The target was the ribonuclease VapC from Azospirillaceae.

Target sequence: MRVVLDASVAIKLATTEPDSYRAQPLVYCGLHAPDLMFAEITNIIWKKQARGDLTAELGQQALDALSSLRLTVTPSRDLMGMALELASARSHPAYDMFYVALAVRSGIPLITADTRLVGRIRALSPTPSWAYLITPLAEFQPG

Starting binder, a nanobody numbered sequentially along its chain: QVQLQESGGGLVQAGGSLRLSCAASGNTSEYNRMGWYRQAPGKEREFVAAILFGVITIYADSVKGRFTISRDNAKNTVYLQMNSLKPEDTAVYYCASGNGKYWGQGTQVTVSS

Here is the predicted structure of the unmutated complex.
């Protein structure tokens, strides 16, 4: 099974969070992401360190863990046109739309822990034909 | 509650091998990250290796290529295979889980020249 990850889920693979156990099935999937994800997850790690939630050593271990994942990475510049189109239609920050654009273009589900993103997409009227691709981590079932 | 029990330490000549084991008991859902650290006399504790979800491995540069971490999920046991041992590897080795929330009592590894 192939999936698109965003930074909200990738951090659960790279560190221990309360709901990291939900990410367990993803380690057996074909993992896809836009290269923007690395910038976003680096910012998440920095914030955790600033709050005292991770040491510098654990932050580096998280980066090393991400480098060990076999990710198929798509250049974000290849997604810009679709991401902007999706963001404009929804009045939503373009960052999330890069992940959505990759999922829609490839026909693969986006697995996300961002419940605001999921809620906004599910509330669209009419519901987009691709909305079924946007899967909350809490609802993810690999089989 | 999580309890960690290390074993497999001992005395070995340089160039030799040892295999450390860490048996974990308690709630296994909190074990998505297991790791090994070591502390030599008069030095700070340092990271050695970690395994996440039983498949994602990371190593300190000083042990990369010589040490291999693995996990048997059925036995809830993490292993550290240590090859090509050097006197500099002499330390007490600790098993840890949950971003360092739980620690074992340690096992001594001594590498003679």
């Amino acid at each position: 099974m192939r999936v698109v990850l965003d930074a909200s889920v990738a951090i659960k693979l790279a560190t221990t969070e309360p709901d990291s156990y939900r990410a367990q099935p993803l380690v057996y999937c074909g993992l896809h992401a836009p290269d923007l994800m690395f910038a976003e997850i680096t910012n998440i790690i920095w914030k955790k360190q600033a709050r005292g939630d991770l040491t510098a050593e654990l932050g580096q271990q998280a980066l090393d863990a991400l480098s060990s994942l076999r990710l198929t990475v798509t250049p974000s510049r290849d997604l810009m046109g679709m991401a902007l189109e999706l963001a404009s239609a929804r009045s939503h920050p373009a960052y999330d739309m890069f992940y959505v654009a990759l999922a829609v273009r490839s026909g693969i589900p986006l697995i996300t822990a961002d419940t605001r993103l999921v809620g906004r997409i599910r509330a669209l009227s009419p519901t987009p034909s691709w909305a079924y691709l946007i899967t909350p981590l809490a609802e993810f079932q690999p089989g | 509650q999580v309890q960690l029990q290390e074993s497999g330490g001992g005395l070995v000549q340089a160039g030799g091998s040892l295999r450390l084991s860490c048996a974990a008991s308690g709630n296994t859902s909190e074990y998505n990250r297991m790791g090994w650290y070591r502390q030599a006399p008069g030095k700070e504790r340092e990271f050695v290796a970690a395994i996440l979800f039983g498949v994602i491995t990371i190593y300190a540069d000083s042990v990369k290529g010589r040490f291999t971490i693995s996990r048997d999920n059925a036995k809830n046991t993490v292993y550290l295979q240590m090859n090509s041992l050097k006197p500099e590897d002499t330390a007490v080795y600790y098993c840890a889980s949950g971003n360092g929330k739980y620690w074992g009592q340690g096992t001594q590894v001594t590498v003679s020249s």

All structures and binding effects here were predicted from computer models, and none was measured.

The first trial made the mutation N32->R in the binder's CDR1, where the asparagine hydrogen-bonded to the target's T16. Grafting it onto the starting design loosened the predicted grip on the target. No reliable binding pose emerged, perhaps because the long, charged arginine could not reproduce a bond made at short range.

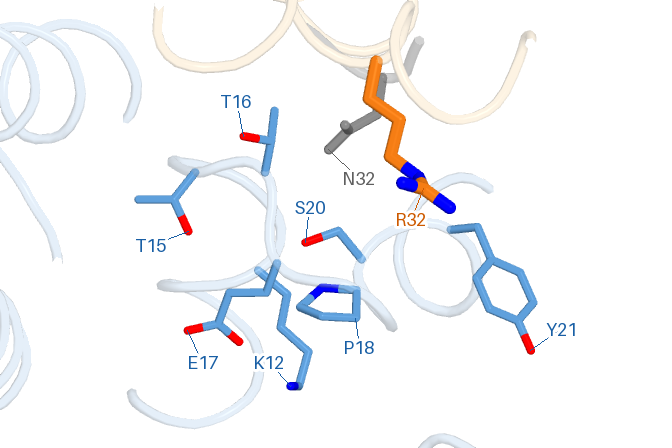
N32->R near the target's T15, T16 and S20, with the old side chain gray, the new one orange and target residues blue. Throughout, dashed lines are the polar contacts of just the one model drawn; the description keeps to bonds found in a majority of the models.

Next came R33->E, at a CDR1 arginine that hydrogen-bonded to the target's Q61. The models treated it as a major downgrade to binding and could not place the binder with confidence. Glutamate is shorter, oppositely charged and unable to donate hydrogen bonds, so it probably could not take over the link.

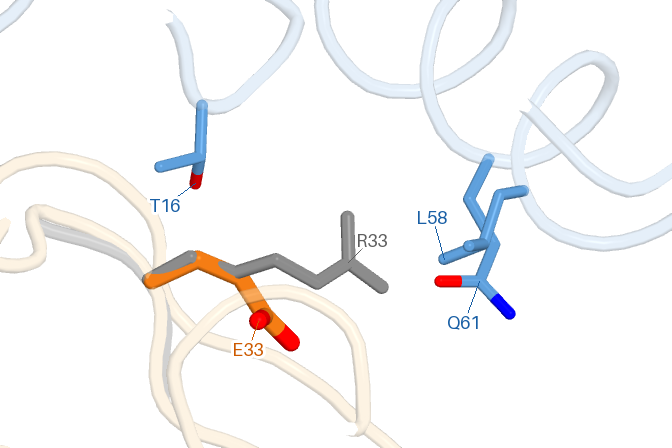
R33->E laid onto the earlier design's pose, with the target's T16, L58 and Q61.

In CDR3, N99->L replaced an asparagine that hydrogen-bonded to both the backbone and side chain of the target's T16 and packed against its T16 and L58. The modeling suggested much weaker binding, with no dependable pose. Leucine is similar in size but lacks the amide, so the hydrogen bonds were the likely loss.

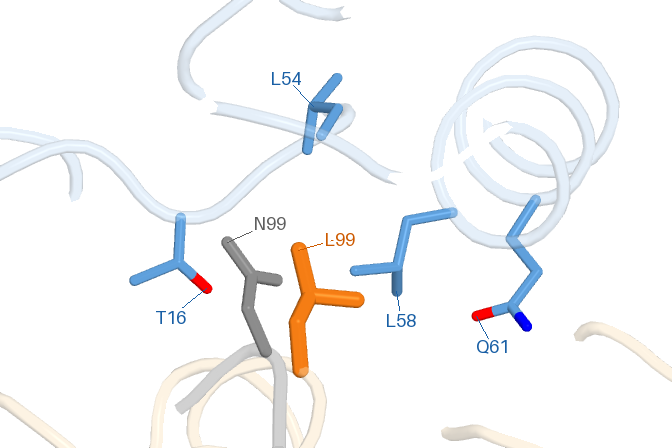
N99->L laid onto the earlier design's pose, with the target's T16, L54 and L58.

I56->F changed a CDR2 isoleucine that rested against the target's A65 and L69. With this mutation, the complex was predicted to form far less readily. The binder's placement became uncertain, suggesting that this hydrophobic patch had no room for a rigid aromatic ring.

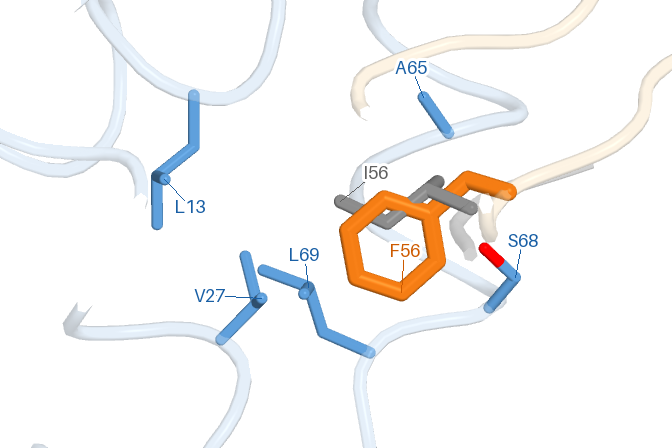
I56->F beside the target's L13, V27, A65 and L69.

Also in CDR2, F53->E replaced a ring that lay against the target's L13, S20, Q24 and V27. Grafting it onto the still unchanged starting design greatly loosened the predicted grip. No convincing pose was found. Glutamate probably gave up the ring's packing while pressing a charge against the target's hydrophobic L13 and V27.

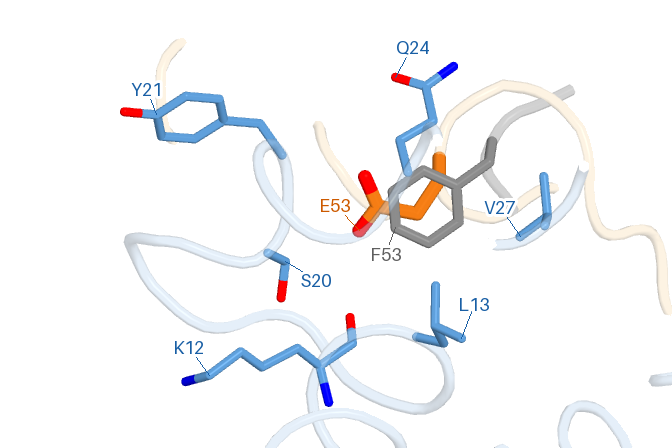
F53->E among the target's L13, S20, Q24 and V27.

F53->H exchanged the same phenylalanine, with those same contacts, for histidine. This was a predicted upgrade to binding, and the variant became the best design so far. H53 kept the ring's packing partners and added a hydrogen bond to the backbone of the target's K12. Nearby, the binder's V55 gained contact with the target's Y28, and its I56 with the target's L13. A ring that could both pack and hydrogen-bond seemed to suit this partly polar site.

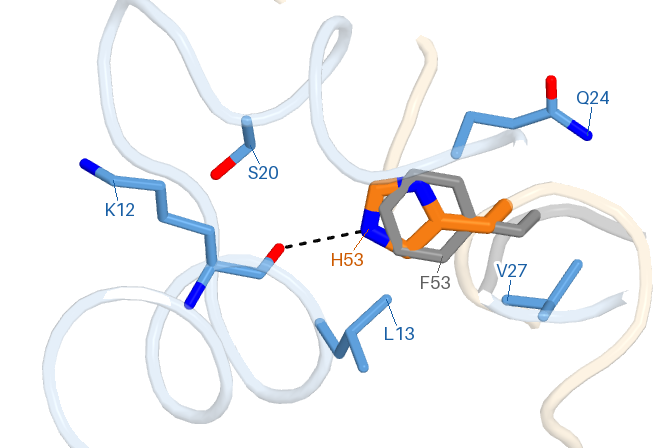
F53->H with the target's K12, L13, S20, Q24 and V27.

With H53 in place, L52->I altered the neighboring CDR2 leucine, which packed against the target's A14. The modeled complex suggested looser binding than for the best design so far. I52 only grazed the target's L13, A14 and A65, and the binder's I56 lost contact with the target's L13. Isoleucine branches closer to the backbone, which probably kept it from filling the same space.

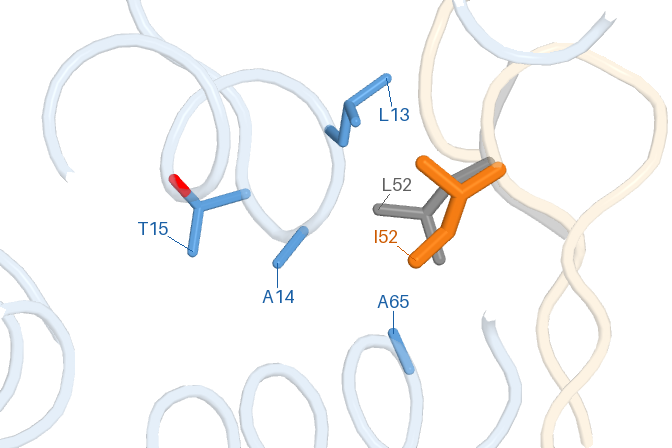
L52->I beside the target's L13, A14 and A65.

G98->H added a side chain in CDR3, where the glycine just brushed the target's T16. The resulting complex was expected to form less readily. H98 found no lasting partner, and the binder's N99 lost its hydrogen bond to the target's T16 backbone. The loop may have needed glycine's flexibility to position N99.

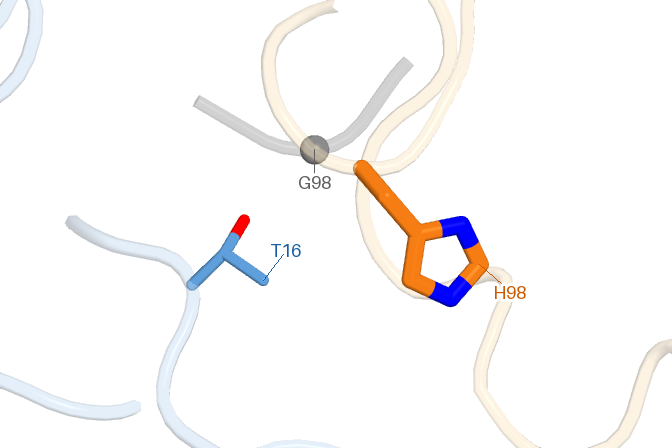
G98->H near the target's T16.

L52->A shortened the binder leucine that leaned on the target's A14. Grafting it onto the best design so far sharply loosened the predicted grip and left no trustworthy pose. A lone methyl group presumably left a gap, so reach appeared to matter here as well as shape.

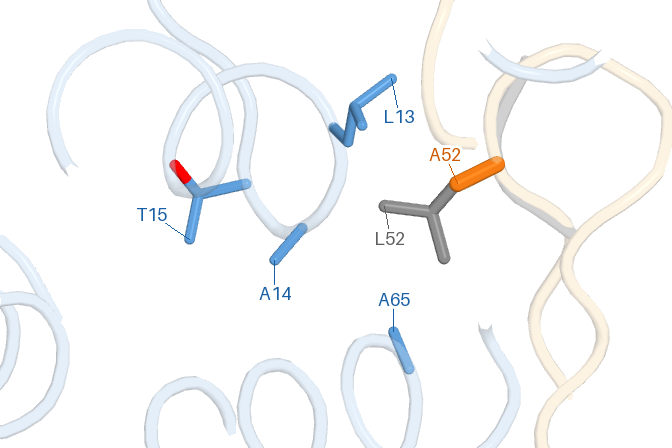
L52->A with the target's L13, A14, T15 and A65.

I56->V trimmed a CDR2 side chain that by then touched the target's L13, V27, A65 and L69. It amounted to a predicted downgrade to binding. V56 retained only the contact with the target's A65. Valine was apparently too short to span the patch, just as phenylalanine had seemed too bulky.

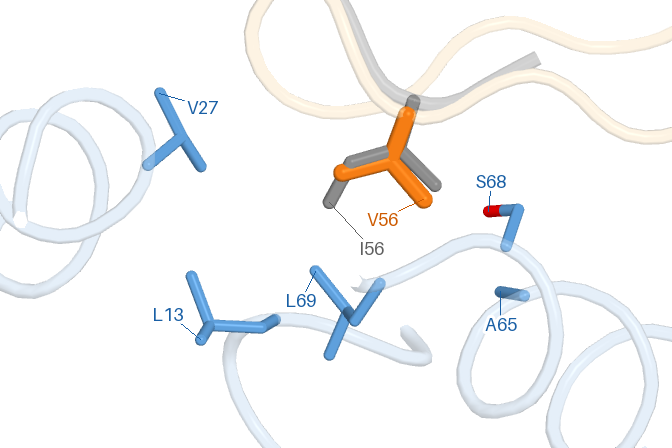
I56->V with the target's L13, V27, A65 and L69.

I58->V made the same trim further along CDR2, where the isoleucine packed against the target's Q61, D64 and A65. The modeled complex suggested tighter binding, and V58 joined H53 in the best design so far. Valine touched the same residues, so the contacts did not explain the gain. The smaller side chain may simply have sat more easily against the target's helix.

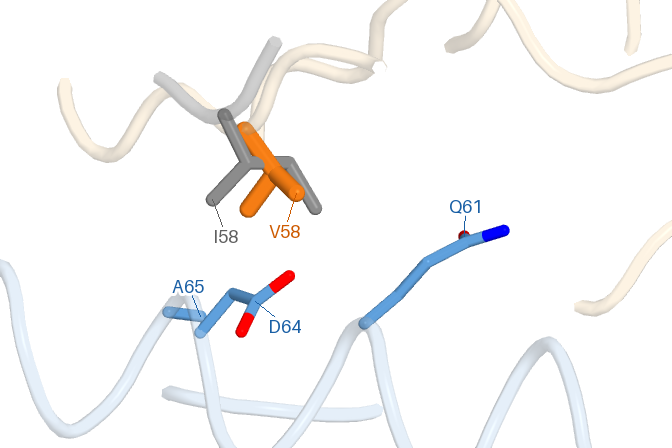
I58->V against the target's Q61, D64 and A65.

L52->I was then tried on this new background, in which the leucine packed against the target's A14 and T15. The complex was predicted to form much less readily. Once again, I52 made only glancing contact with the target's L13, A14 and A65, supporting the idea that leucine's shape mattered.

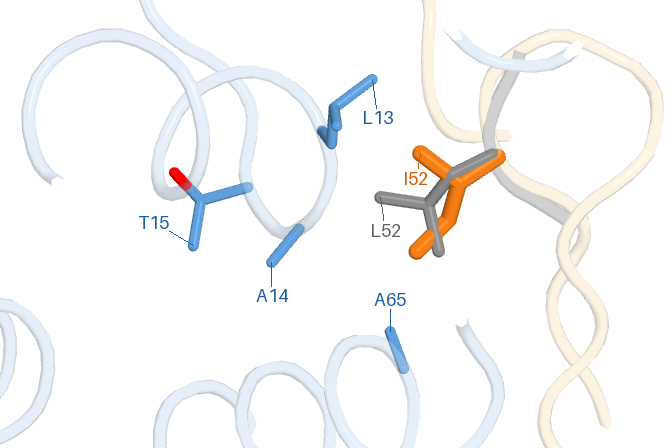
L52->I in the V58 background, with the target's L13, A14, T15 and A65.

R33->F put an aromatic ring in place of the CDR1 arginine bonded to the target's Q61. Grafting it onto the best design so far loosened the predicted grip severely, and the models settled on no reliable pose. Neither phenylalanine nor glutamate could offer a long-reaching hydrogen-bond donor, which was plausibly what the site required.

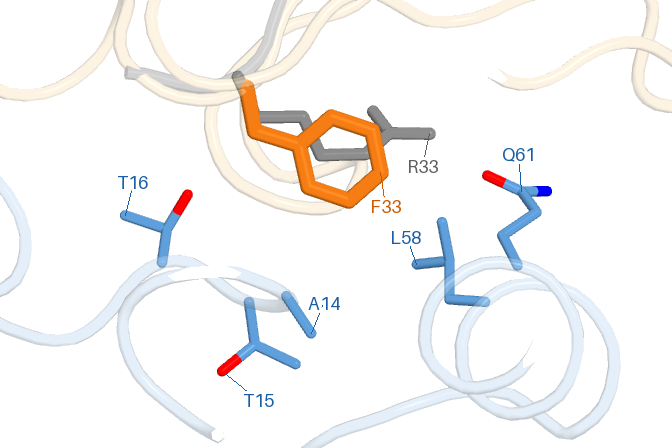
R33->F near the target's T16, L58 and Q61.

N32->F replaced a CDR1 asparagine that now hydrogen-bonded to the target's T15 backbone and to T16, against which it also packed. In the models, this was a downgrade to binding. F32 lay against the target's T16 and S20 but made neither hydrogen bond. The binder also lost packing from its L52 to T15 and from its V58 to Q61, along with its N99 bond to the T16 backbone. Together with the arginine result, this pointed to a need for a compact polar residue.

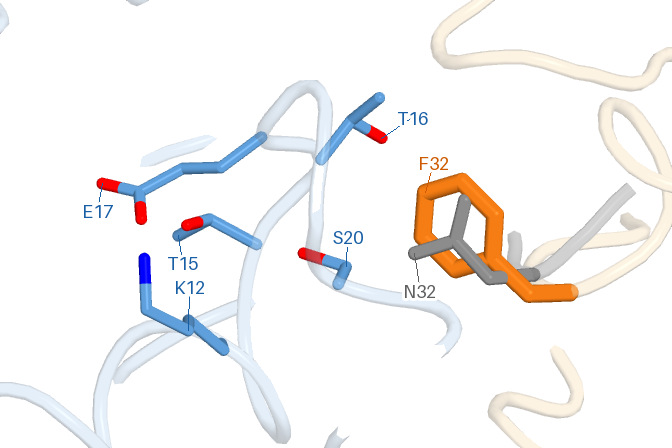
N32->F with the target's T15, T16 and S20.

G98->N returned to the CDR3 glycine that skimmed the target's T16. The modeled complex suggested weaker binding. N98 did pack against the target's T16, and the binder's N32 reached the target's Y21, but the binder's N99 again lost its bond to the T16 backbone. That shared loss probably explained both results at position 98, outweighing the added packing here.

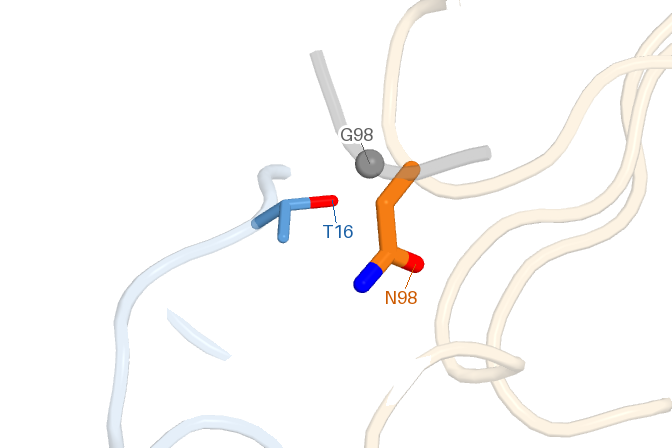
G98->N next to the target's T16.

V58->Y enlarged the CDR2 valine that sat against the target's Q61, D64 and A65. The complex was expected to form far less readily. Y58 kept those partners, while the binder's R33 gained packing with the target's L58 and its framework Y37 bonded to and packed against the target's E57. However, the binder's L52 lost contact with T15, and its I56 with L13 and V27. The large ring may have tilted CDR2 away from its hydrophobic footing.

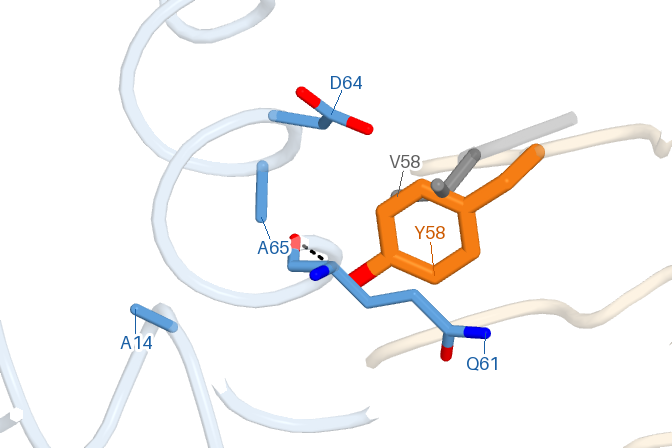
V58->Y with the target's A14, Q61, D64 and A65.

H53->N replaced the CDR2 histidine that bonded to the target's K12 backbone and packed against its L13, S20, Q24 and V27. Grafting it onto the best design so far loosened the predicted grip. N53 bonded to the target's L13 backbone instead and packed only against Q24, while the binder's L52 lost contact with T15 and its V58 with Q61. A hydrogen bond apparently could not make up for the missing ring.

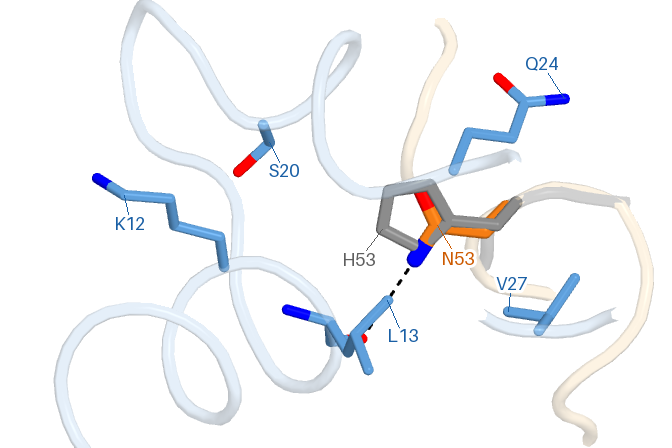
H53->N among the target's K12, L13, Q24 and V27.

G100->N changed a CDR3 glycine that had no consistent contact with the target. It was a predicted upgrade to binding and was kept. N100 packed against the target's L58, a contact that the binder's N99 gave up. The binder's Y37 also gained hydrogen bonds to the target's E57 and Q61, plus packing against E57. The benefit may have come from engaging the framework without the CDR2 losses seen with V58->Y.

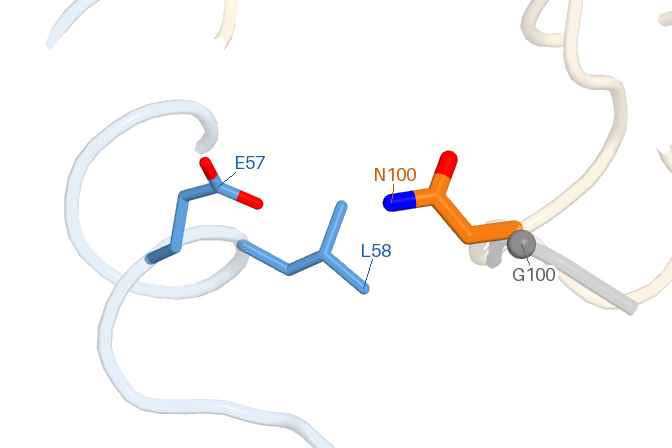
G100->N near the target's E57 and L58.

The best design overall carried F53->H/I58->V/G100->N. It was predicted to bind far better than the starting nanobody, with a confidently modeled interface.

Final sequence: QVQLQESGGGLVQAGGSLRLSCAASGNTSEYNRMGWYRQAPGKEREFVAAILHGVITVYADSVKGRFTISRDNAKNTVYLQMNSLKPEDTAVYYCASGNNKYWGQGTQVTVSS

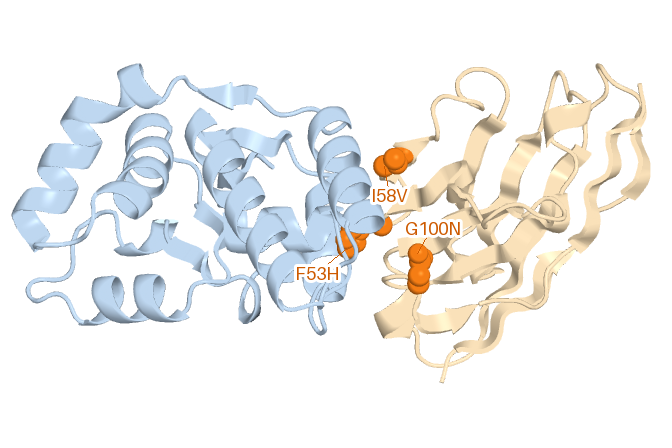
The whole final complex, with the target pale blue, the binder pale orange and the side chains that differ from the start as orange spheres.

Overall, the predictions favored a closely fitted CDR2 supported by hydrogen bonds. At binder position 53, they preferred a polar ring, histidine, which covered the target's L13, S20, Q24 and V27 and bonded to its K12 backbone. The binder's aliphatic positions each needed a particular shape: leucine at 52 against the target's A14, isoleucine at 56 across its L13, V27, A65 and L69, and a small valine at 58 against its D64 and A65.

The favored polar anchors were the binder's N32 and N99 on the target's loop at T15 and T16, and its R33 and Y37 on the target's helix at E57 and Q61, although Y37 itself was never varied. In CDR3, glycine was preferred at 98, while 100 had room for an asparagine against the target's L58. The predictions argued against large aromatics at binder positions 32, 33, 56 and 58, glutamate at 33 or 53, shortening 52 or 56, and trading the hydrogen bonds around the target's T16 for extra packing.